# Reshaping a minibinder for a Leptospira DUF4303 protein

A tryptophan, the only one in the target sequence, sits in a loop just beyond a lysine and an alanine. The target is a DUF4303 domain-containing protein from Leptospira, possibly a single domain of it, and the binder is a helical miniprotein of 77 residues.

Target sequence: MFDVQKLANFALSEIEKFSKEHPNETFYTFAIDSSLLCMNSIEHFEKSLKEFASKSPRYYDSPDQIRKLRESPKAWAYNGFVCFRSLNVPNGSDSGPFDENLYKEHCDLDREAQEKSAYAIAMDQVLEILRQKDAFRVLKKISDFRILSAIHPS

Starting binder: MDKEKIEKLVKKIEKLMEKIEKEMAKKDDDSIFEFPNIAEKLERILEDKSMSESKKIILLEELYRSLKRLLKEIKKE

Structure prediction before any mutation:
Amino acid sequence: MFDVQKLANFALSEIEKFSKEHPNETFYTFAIDSSLLCMNSIEHFEKSLKEFASKSPRYYDSPDQIRKLRESPKAWAYNGFVCFRSLNVPNGSDSGPFDENLYKEHCDLDREAQEKSAYAIAMDQVLEILRQKDAFRVLKKISDFRILSAIHPS
Amino acid sequence: MDKEKIEKLVKKIEKLMEKIEKEMAKKDDDSIFEFPNIAEKLERILEDKSMSESKKIILLEELYRSLKRLLKEIKKE
Repeated sequence: MFDVQKLANFALSEIEKFSKEHPNETFYTFAIDSSLLCMNSIEHFEKSLKEFASKSPRYYDSPDQIRKLRESPKAWAYNGFVCFRSLNVPNGSDSGPFDENLYKEHCDLDREAQEKSAYAIAMDQVLEILRQKDAFRVLKKISDFRILSAIHPS
Repeated sequence: MDKEKIEKLVKKIEKLMEKIEKEMAKKDDDSIFEFPNIAEKLERILEDKSMSESKKIILLEELYRSLKRLLKEIKKE
């Protein structure tokens, strides 16, 4: 079982810390990707776009491809600035707040079933708590700052 | 040791990238769009000297899972 409140409290604390550590960057997005908390700034997106385009020009030559890069957490500078798995205690039971067994079950499901997994439900609950507590209020961000779904619906 | 685990993960990731490249050569698929970003991430993780070995392991495990999902999606078509 996921301890949603403990995960949300951890995320709130780490987002506040991260915001204070990056006062001169303007952020546009946040996502939970697997066990990772992820953000990206406009400044880093522009830097990454230059770097990726120079190495792989065929993939970044249209607005649609650029937009897909902009919304892909795995390409972000702050992919995994913290991780939920760091809260787990290594022992013979998965009694930590991030349930490794339920996460592994989620990973083994097809996409349609993943939307209904215990992991998906728990991450949606974490995101809702973050929204209710205004977790990003101290973060310098664009007006259209987006919190992405934890699950790729695709 | 953490270094040994990192080496094993990297080998698994590299083998998986080879499989994905072979499958992409058979098809013109939108999932090809994400592959260069994922490959670049492997280099960034390995070259980041400020990152602890335990954090590298977590990120490599997530990268491996992303590549497995990508391969599964390519094969469905």

Every structure and effect here comes from comparing computed models, not from measurement. Each round changes the binder and compares the result with the parent sequence, the best design so far. The starting design has no reliably modelled placement on the target.

## Round 1: E62→Q

What happens when a glutamate in the binder's helix 3 becomes a neutral amide?

Prediction: The variant comes out behind and is dropped. Glutamine keeps the shape and gives up the charge, but neither version docks convincingly, so contacts cannot explain the difference.

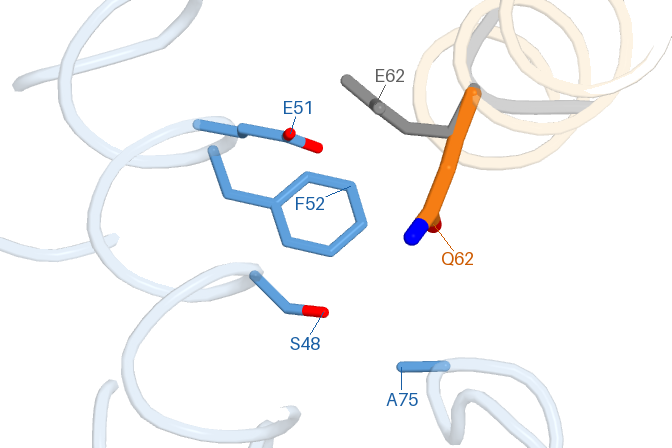
E62→Q near target S48, E51, F52 and A75, with the old binder laid onto the new pose; close-ups show the old side chain gray, the new one orange and target residues blue. Only one of the repeated predictions is pictured each time, with dashes for its possible hydrogen bonds; some don't hold up in repeat predictions, and the text doesn't count them.

## Round 2: E61→W/R69→I

How do two hydrophobic side chains fare in place of charged ones on helix 3?

Prediction: The calculation disfavors the pair, and the parent sequence stays. The binder's placement remains uncertain, leaving no contacts to interpret.

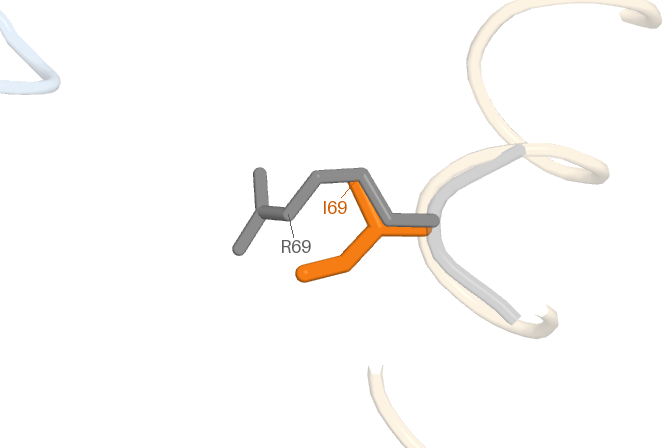
R69→I, with the old binder laid onto the new pose and no target residue close enough to draw.

## Round 3: R65→E/R69→I

What if the same isoleucine comes with a charge reversal one turn away?

Prediction: This combination is computed to be unfavorable and is set aside. Helix 3 becomes more acidic, but there is still no dependable model of the complex to show why that might matter.

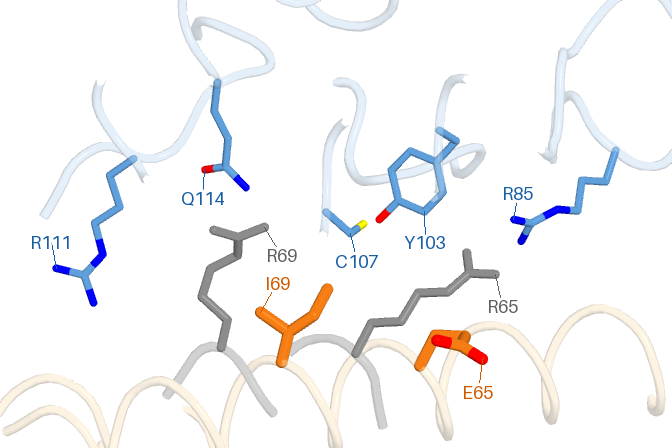
R65→E/R69→I with target R85, Y103, C107, R111 and Q114.

## Round 4: E40→I/R69→L

What comes of placing one aliphatic side chain on helix 2 and another on helix 3?

Prediction: The pair comes out ahead and becomes the parent sequence. The binder now takes a defined position, with its I40 against target F52 and its L69 just grazing target C107. Nonpolar contact with the phenylalanine ring may help seat it, though the two changes cannot be separated.

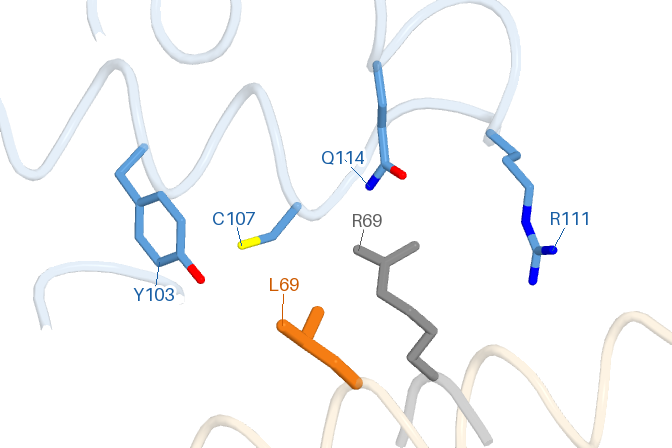
R69→L with target Y103, C107, R111 and Q114.

## Round 5: F33→W/E62→L

How does the binder respond to a larger ring on helix 2 and a leucine for glutamate on helix 3?

Prediction: The variant falls far behind and is discarded. In the parent sequence, F33 rests against target K68, while E62 hydrogen-bonds to target S34 and S35, touches L36 and forms a salt bridge with R85. Leucine cannot make those polar links, a plausible reason that the docking becomes uncertain, although the tryptophan may contribute.

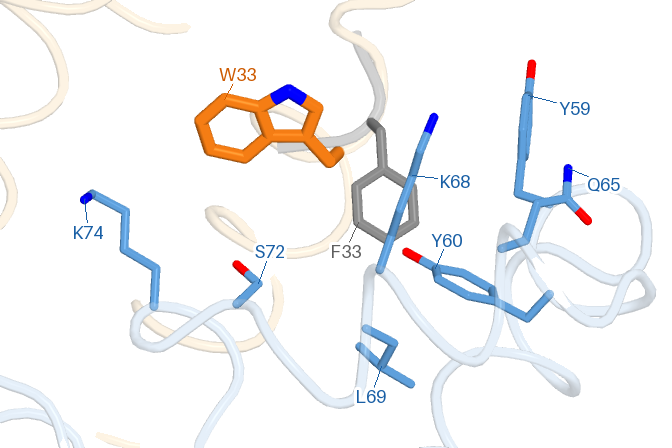
F33→W laid onto the earlier design's pose, with target Y59, Y60, Q65 and K68.

## Round 6: K41→D/R44→L

What follows when two basic residues on helix 2 become an acid and a leucine?

Prediction: The calculation strongly disfavors them, and neither is kept. Binder K41 donates a hydrogen bond to the backbone of target N79. Binder R44 pairs with target E51 and hydrogen-bonds to S48 and the A75 backbone. Neither replacement side chain can donate such bonds, which may be why the model no longer settles on a placement.

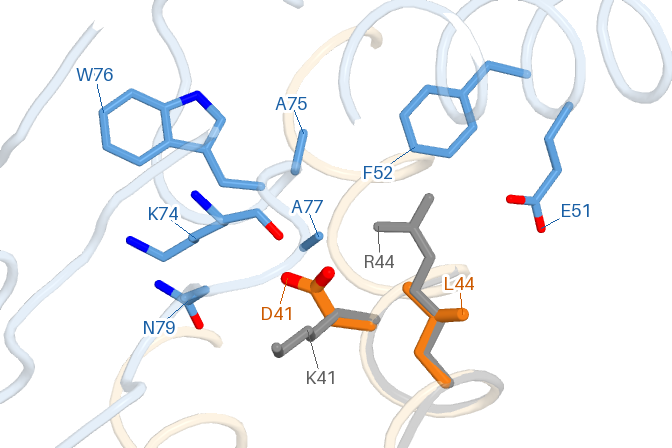
K41→D/R44→L laid onto the earlier design's pose, with target E51, A75, W76 and N79.

## Round 7: F33→L/E62→G

What about smaller residues at positions 33 and 62?

Prediction: They are computed to be unfavorable, so the parent sequence stands. The binder's orientation again becomes doubtful. Glycine removes the carboxylate that engages target S34, S35 and R85 and tends to loosen a helix, while leucine replaces the ring beside target K68. The loss of E62 is a likely cause, but it is not isolated.

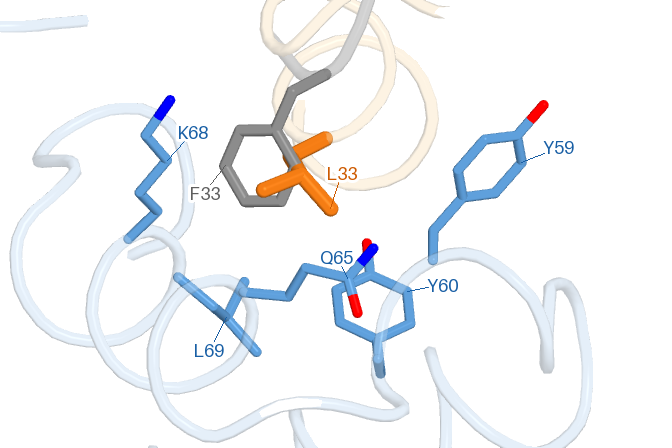
F33→L with target Y59, Y60, Q65, K68 and L69.

## Round 8: F33→Y/L69→F

What do a hydroxyl at position 33 and a ring at position 69 do?

Prediction: The result is about level, and the parent sequence is retained. Binder Y33 finds no stable partner where phenylalanine met target K68. Binder F69 reaches target R111, Q114 and S154, whereas leucine only brushed C107. The loss and gain may offset each other.

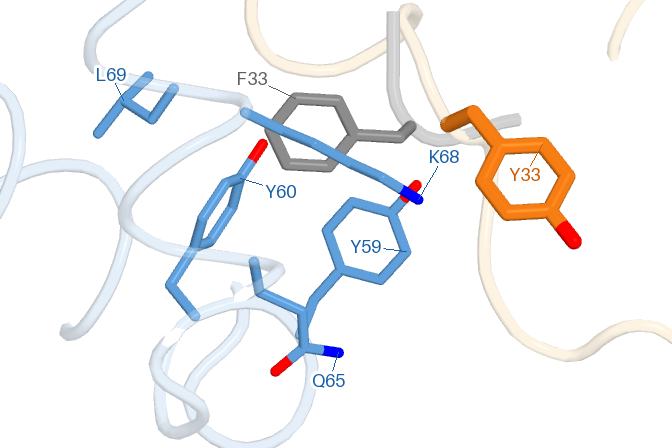
F33→Y with target Y59, Y60, Q65 and K68.

## Round 9: E34→D/R65→N

What is the effect of shortening an acid on helix 2 and neutralizing an arginine on helix 3?

Prediction: The calculation finds little difference, and neither change is adopted here. Binder D34 skims target Y60, where glutamate had no steady contact. Binder N65 removes a positive charge near target R85, but trades packing with Y103 for a light touch on C107. Elsewhere, binder D30 gains a salt bridge to target R58, while binder N37 loses its hydrogen bond to target Y60.

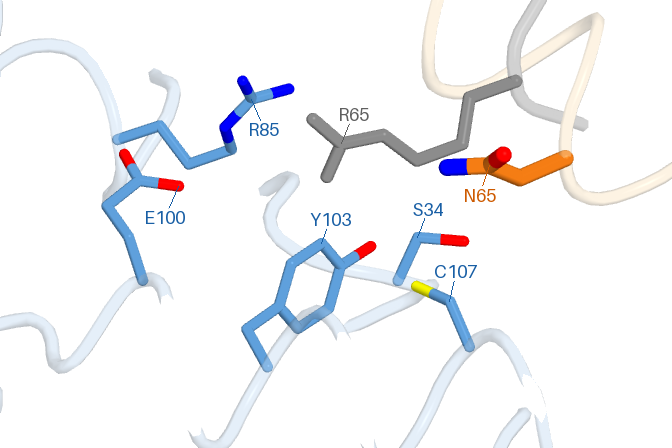
R65→N with target R85, Y103 and C107.

## Round 10: I38→F

How does an aromatic ring compare with isoleucine at this helix 2 position?

Prediction: The change is computed to be roughly neutral and is not carried forward. Both side chains lie against target K74, and binder S66 loses its contact with that lysine. The larger ring finds no additional partner.

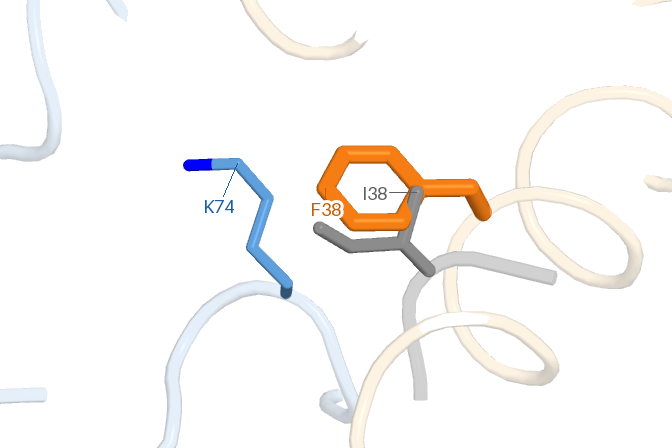
I38→F with target K74.

## Round 11: F33→E/E73→D

What happens with an acid at position 33 and a shorter acid near the end of helix 3?

Prediction: The pair is expected to enhance affinity and enters the parent sequence. Binder E33 turns simple packing with target K68 into a salt bridge, and D73 preserves the one to target R111. Binder R65 and L69 also settle against target C107 and R111, respectively. Charge matching is an attractive explanation, but either change could be responsible.

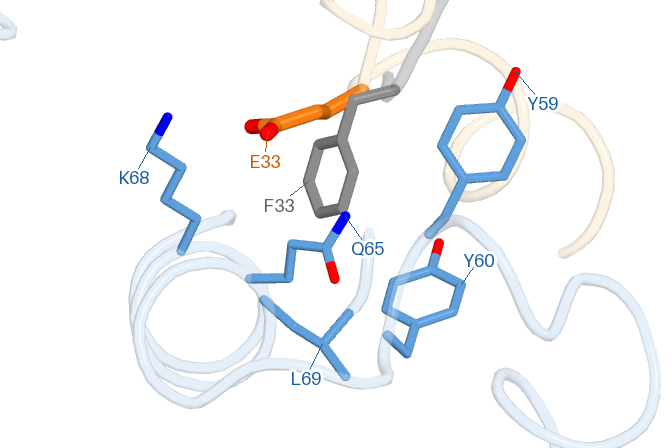
F33→E with target Y59, Y60, Q65 and K68.

## Round 12: N37→F

What results from exchanging a small amide on helix 2 for a phenyl ring?

Prediction: The calculation favors it, and F37 is carried forward. Asparagine hydrogen-bonded to target Y60 and S72 and touched A75. Phenylalanine gives up those bonds and nestles among target F52, L69, S72, K74 and A75. With only one change made, the inference is fairly direct: filling this partly nonpolar pocket is worth more than the lost polar contacts.

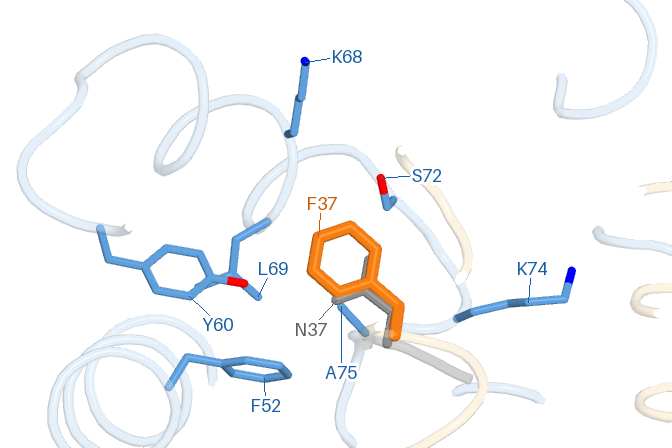
N37→F with target F52, Y60, L69, S72, K74 and A75.

## Round 13: L59→R

How does arginine fare in place of a leucine on helix 3?

Prediction: It is expected to reduce affinity sharply and is rejected. Binder L59 sits against target L36, whereas arginine hydrogen-bonds to target N79 and its backbone. Meanwhile, binder K41 and K55 lose their backbone bonds to target N79 and F81. The new bonds apparently cost both a hydrophobic contact and established polar ones.

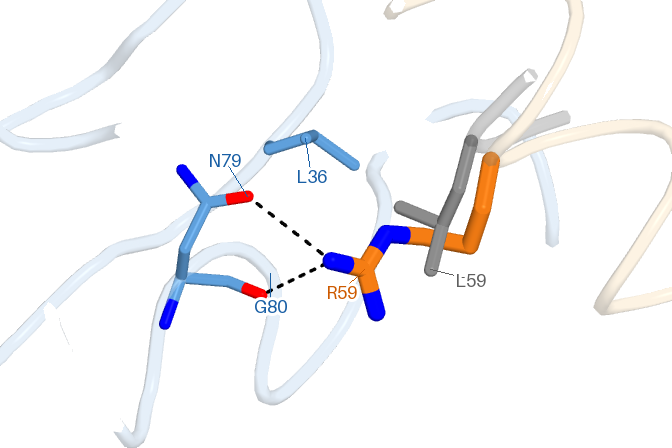
L59→R with target L36, N79 and G80.

## Round 14: R44→Y/L59→V

What if position 44 turns aromatic while position 59 stays nonpolar but shrinks?

Prediction: The variant lands far behind, leaving the parent sequence in place. The model loses its clear docking arrangement. Tyrosine cannot reproduce the salt bridge from binder R44 to target E51, and valine may be too short to reach target L36. Their shares of the loss are unknown.

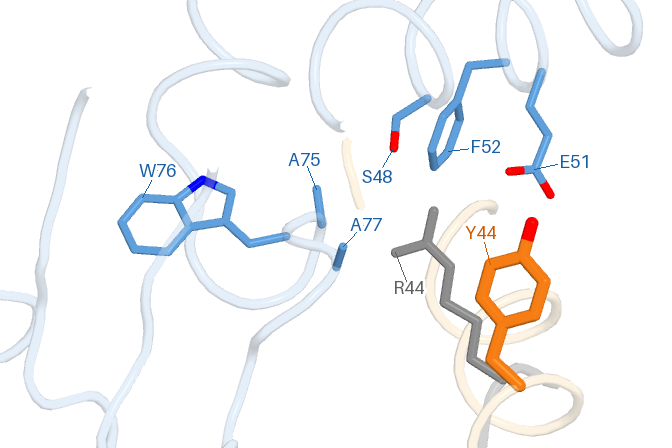
R44→Y laid onto the earlier design's pose, with target E51, F52, A75 and W76.

## Round 15: P36→Q/I40→D

What do an amide and an acid bring to neighboring turns of helix 2?

Prediction: Together they are computed to be favorable, and both are kept. Proline only brushed target F52, while Q36 hydrogen-bonds to target S56. Binder D40 maintains isoleucine's contact with F52 and adds a salt bridge to target K55, although binder R44 loses its pairing with target E51. Polar groups appear to suit this edge of the pocket, and removing proline may also steady the helix.

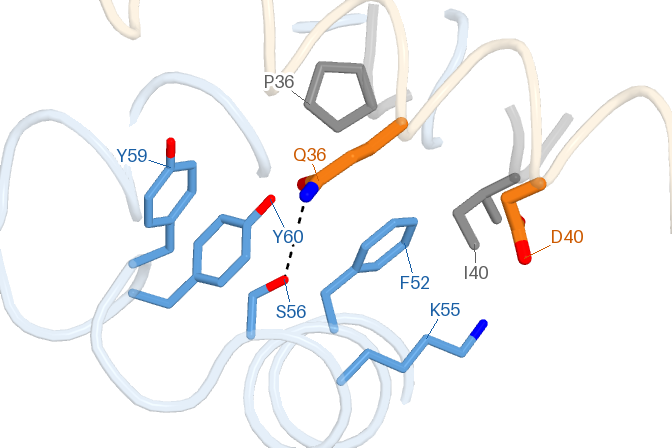
P36→Q/I40→D with target F52, K55, S56, Y59 and Y60.

## Round 16: L16→I/K41→V

How do branched side chains fare at position 16 in helix 1 and position 41 in helix 2?

Prediction: The pair comes out behind and is not retained. Position 16 has no lasting target contact in either form. Binder V41 meets target F52, K74 and A75 but forfeits lysine's bond to the N79 backbone. Binder K55 and I58 also lose hold of target F81 and C83. The new packing, and a new bond from binder D40 to target Y60, seem insufficient compensation.

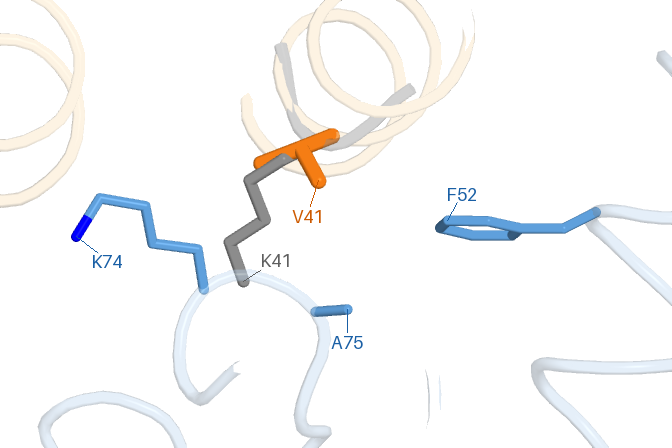
K41→V with target F52, K74 and A75, the old binder laid onto the new pose.

## Round 17: R44→W

What happens when tryptophan alone replaces this helix 2 arginine?

Prediction: It is strongly disfavored, and R44 stays. Arginine lightly touches the target from K74 through A77, while tryptophan makes no persistent contact. Binder E33 and L69 also slip away from target Y59 and D110. Such light contacts hardly explain so large a loss, but a flexible, positive side chain may suit the backbone oxygens here.

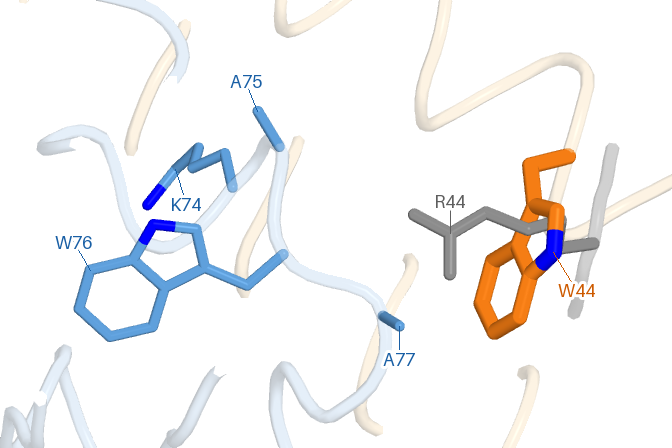
R44→W with target K74, A75, W76 and A77.

## Round 18: I32→V/K55→M

What follows from trimming an isoleucine on helix 2 and replacing a lysine on helix 3 with methionine?

Prediction: The two designs come out about even, so the parent sequence continues. Binder V32 still leans on target Y59. Binder M55 exchanges a hydrogen bond to the target F81 backbone for nonpolar contact with V82, apparently a fair trade.

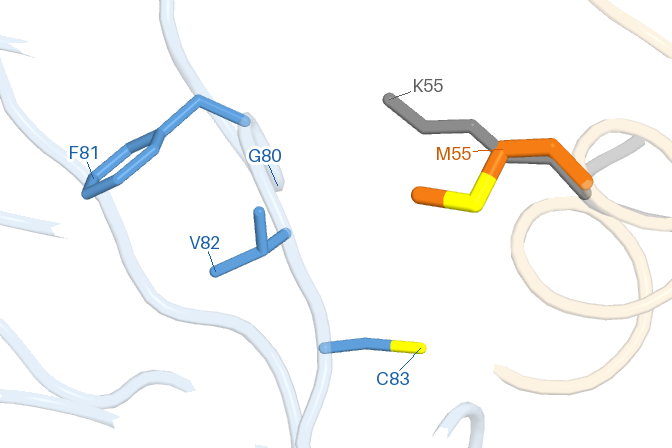
K55→M with target G80, F81, V82 and C83.

## Round 19: E33→Q/R65→N

How do neutral amides compare with the charges at positions 33 and 65?

Prediction: The pair comes out ahead and is adopted. Binder E33 by now only rests against target Y59. Glutamine, which can donate hydrogen bonds, engages the backbones of target Y59 and Q65 and fits against Y60, Q65 and K68. Binder N65 keeps contact with target C107 without placing a positive charge near R85. Binder D29 also gains a bond to target Q65. Since R65→N was part of a neutral pair in round 9, glutamine may matter more, but the background differs.

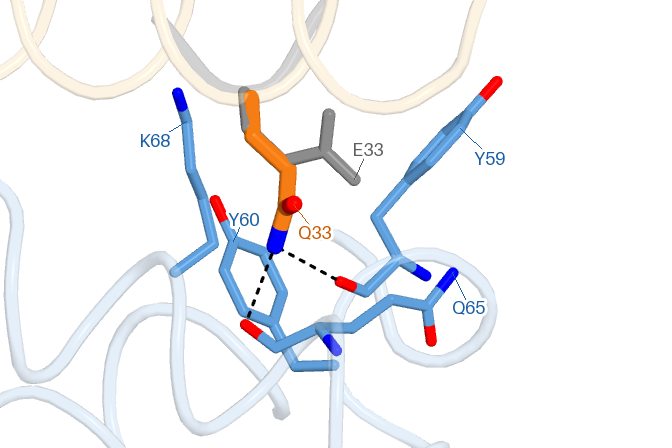
E33→Q with target Y59, Y60, Q65 and K68.

## The resulting design

The round 19 design is the best overall, far ahead of the start in the prediction and with a confidently modelled interface. Relative to the start, it carries F33→Q/P36→Q/N37→F/E40→D/R65→N/R69→L/E73→D.

Final binder: MDKEKIEKLVKKIEKLMEKIEKEMAKKDDDSIQEFQFIADKLERILEDKSMSESKKIILLEELYNSLKLLLKDIKKE

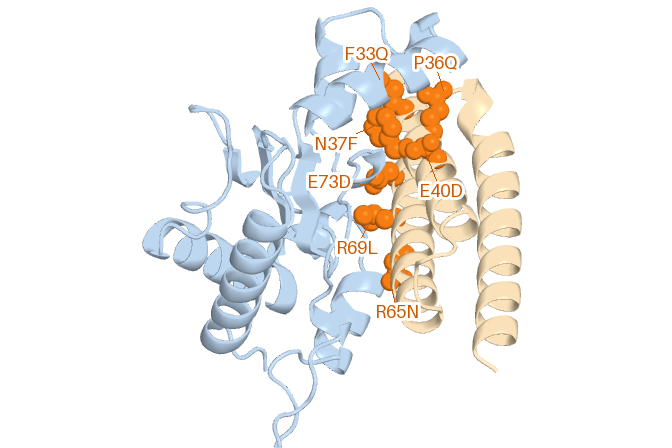
The final complex, with the target pale blue, the binder pale orange and side chains that differ from the start as orange spheres.

## What this target wants

On binder helix 2, the predictions favor phenylalanine at 37, in the pocket lined by target F52, Y60, L69 and A75. Around it they favor polar residues: glutamine at 33 for the target Y59 and Q65 backbones, glutamine at 36 for S56 and Y60, and aspartate at 40 beside F52. These polar choices all arrive in paired changes, so their individual value is less certain. Binder K41 and R44 supply long, basic hydrogen-bond donors to the target backbone at N79, K74 and W76.

On helix 3, the models favor leucine at 59 against target L36 and glutamate at 62 for target S35, Y103 and R85. Further along, they place a neutral residue at 65 by target C107, a nonpolar one at 69 by R111 and Q114, and an acid at 73 to pair with R111. Binder E61, K68 and K76 add salt bridges to target R85, D108 and D110, respectively, though their separate worth is untested.

The calculations argue most directly against tryptophan at binder position 44 and arginine at 59. Every variant that replaces binder K41, R44, L59 or E62 comes out behind, so the predictions favor leaving those residues intact.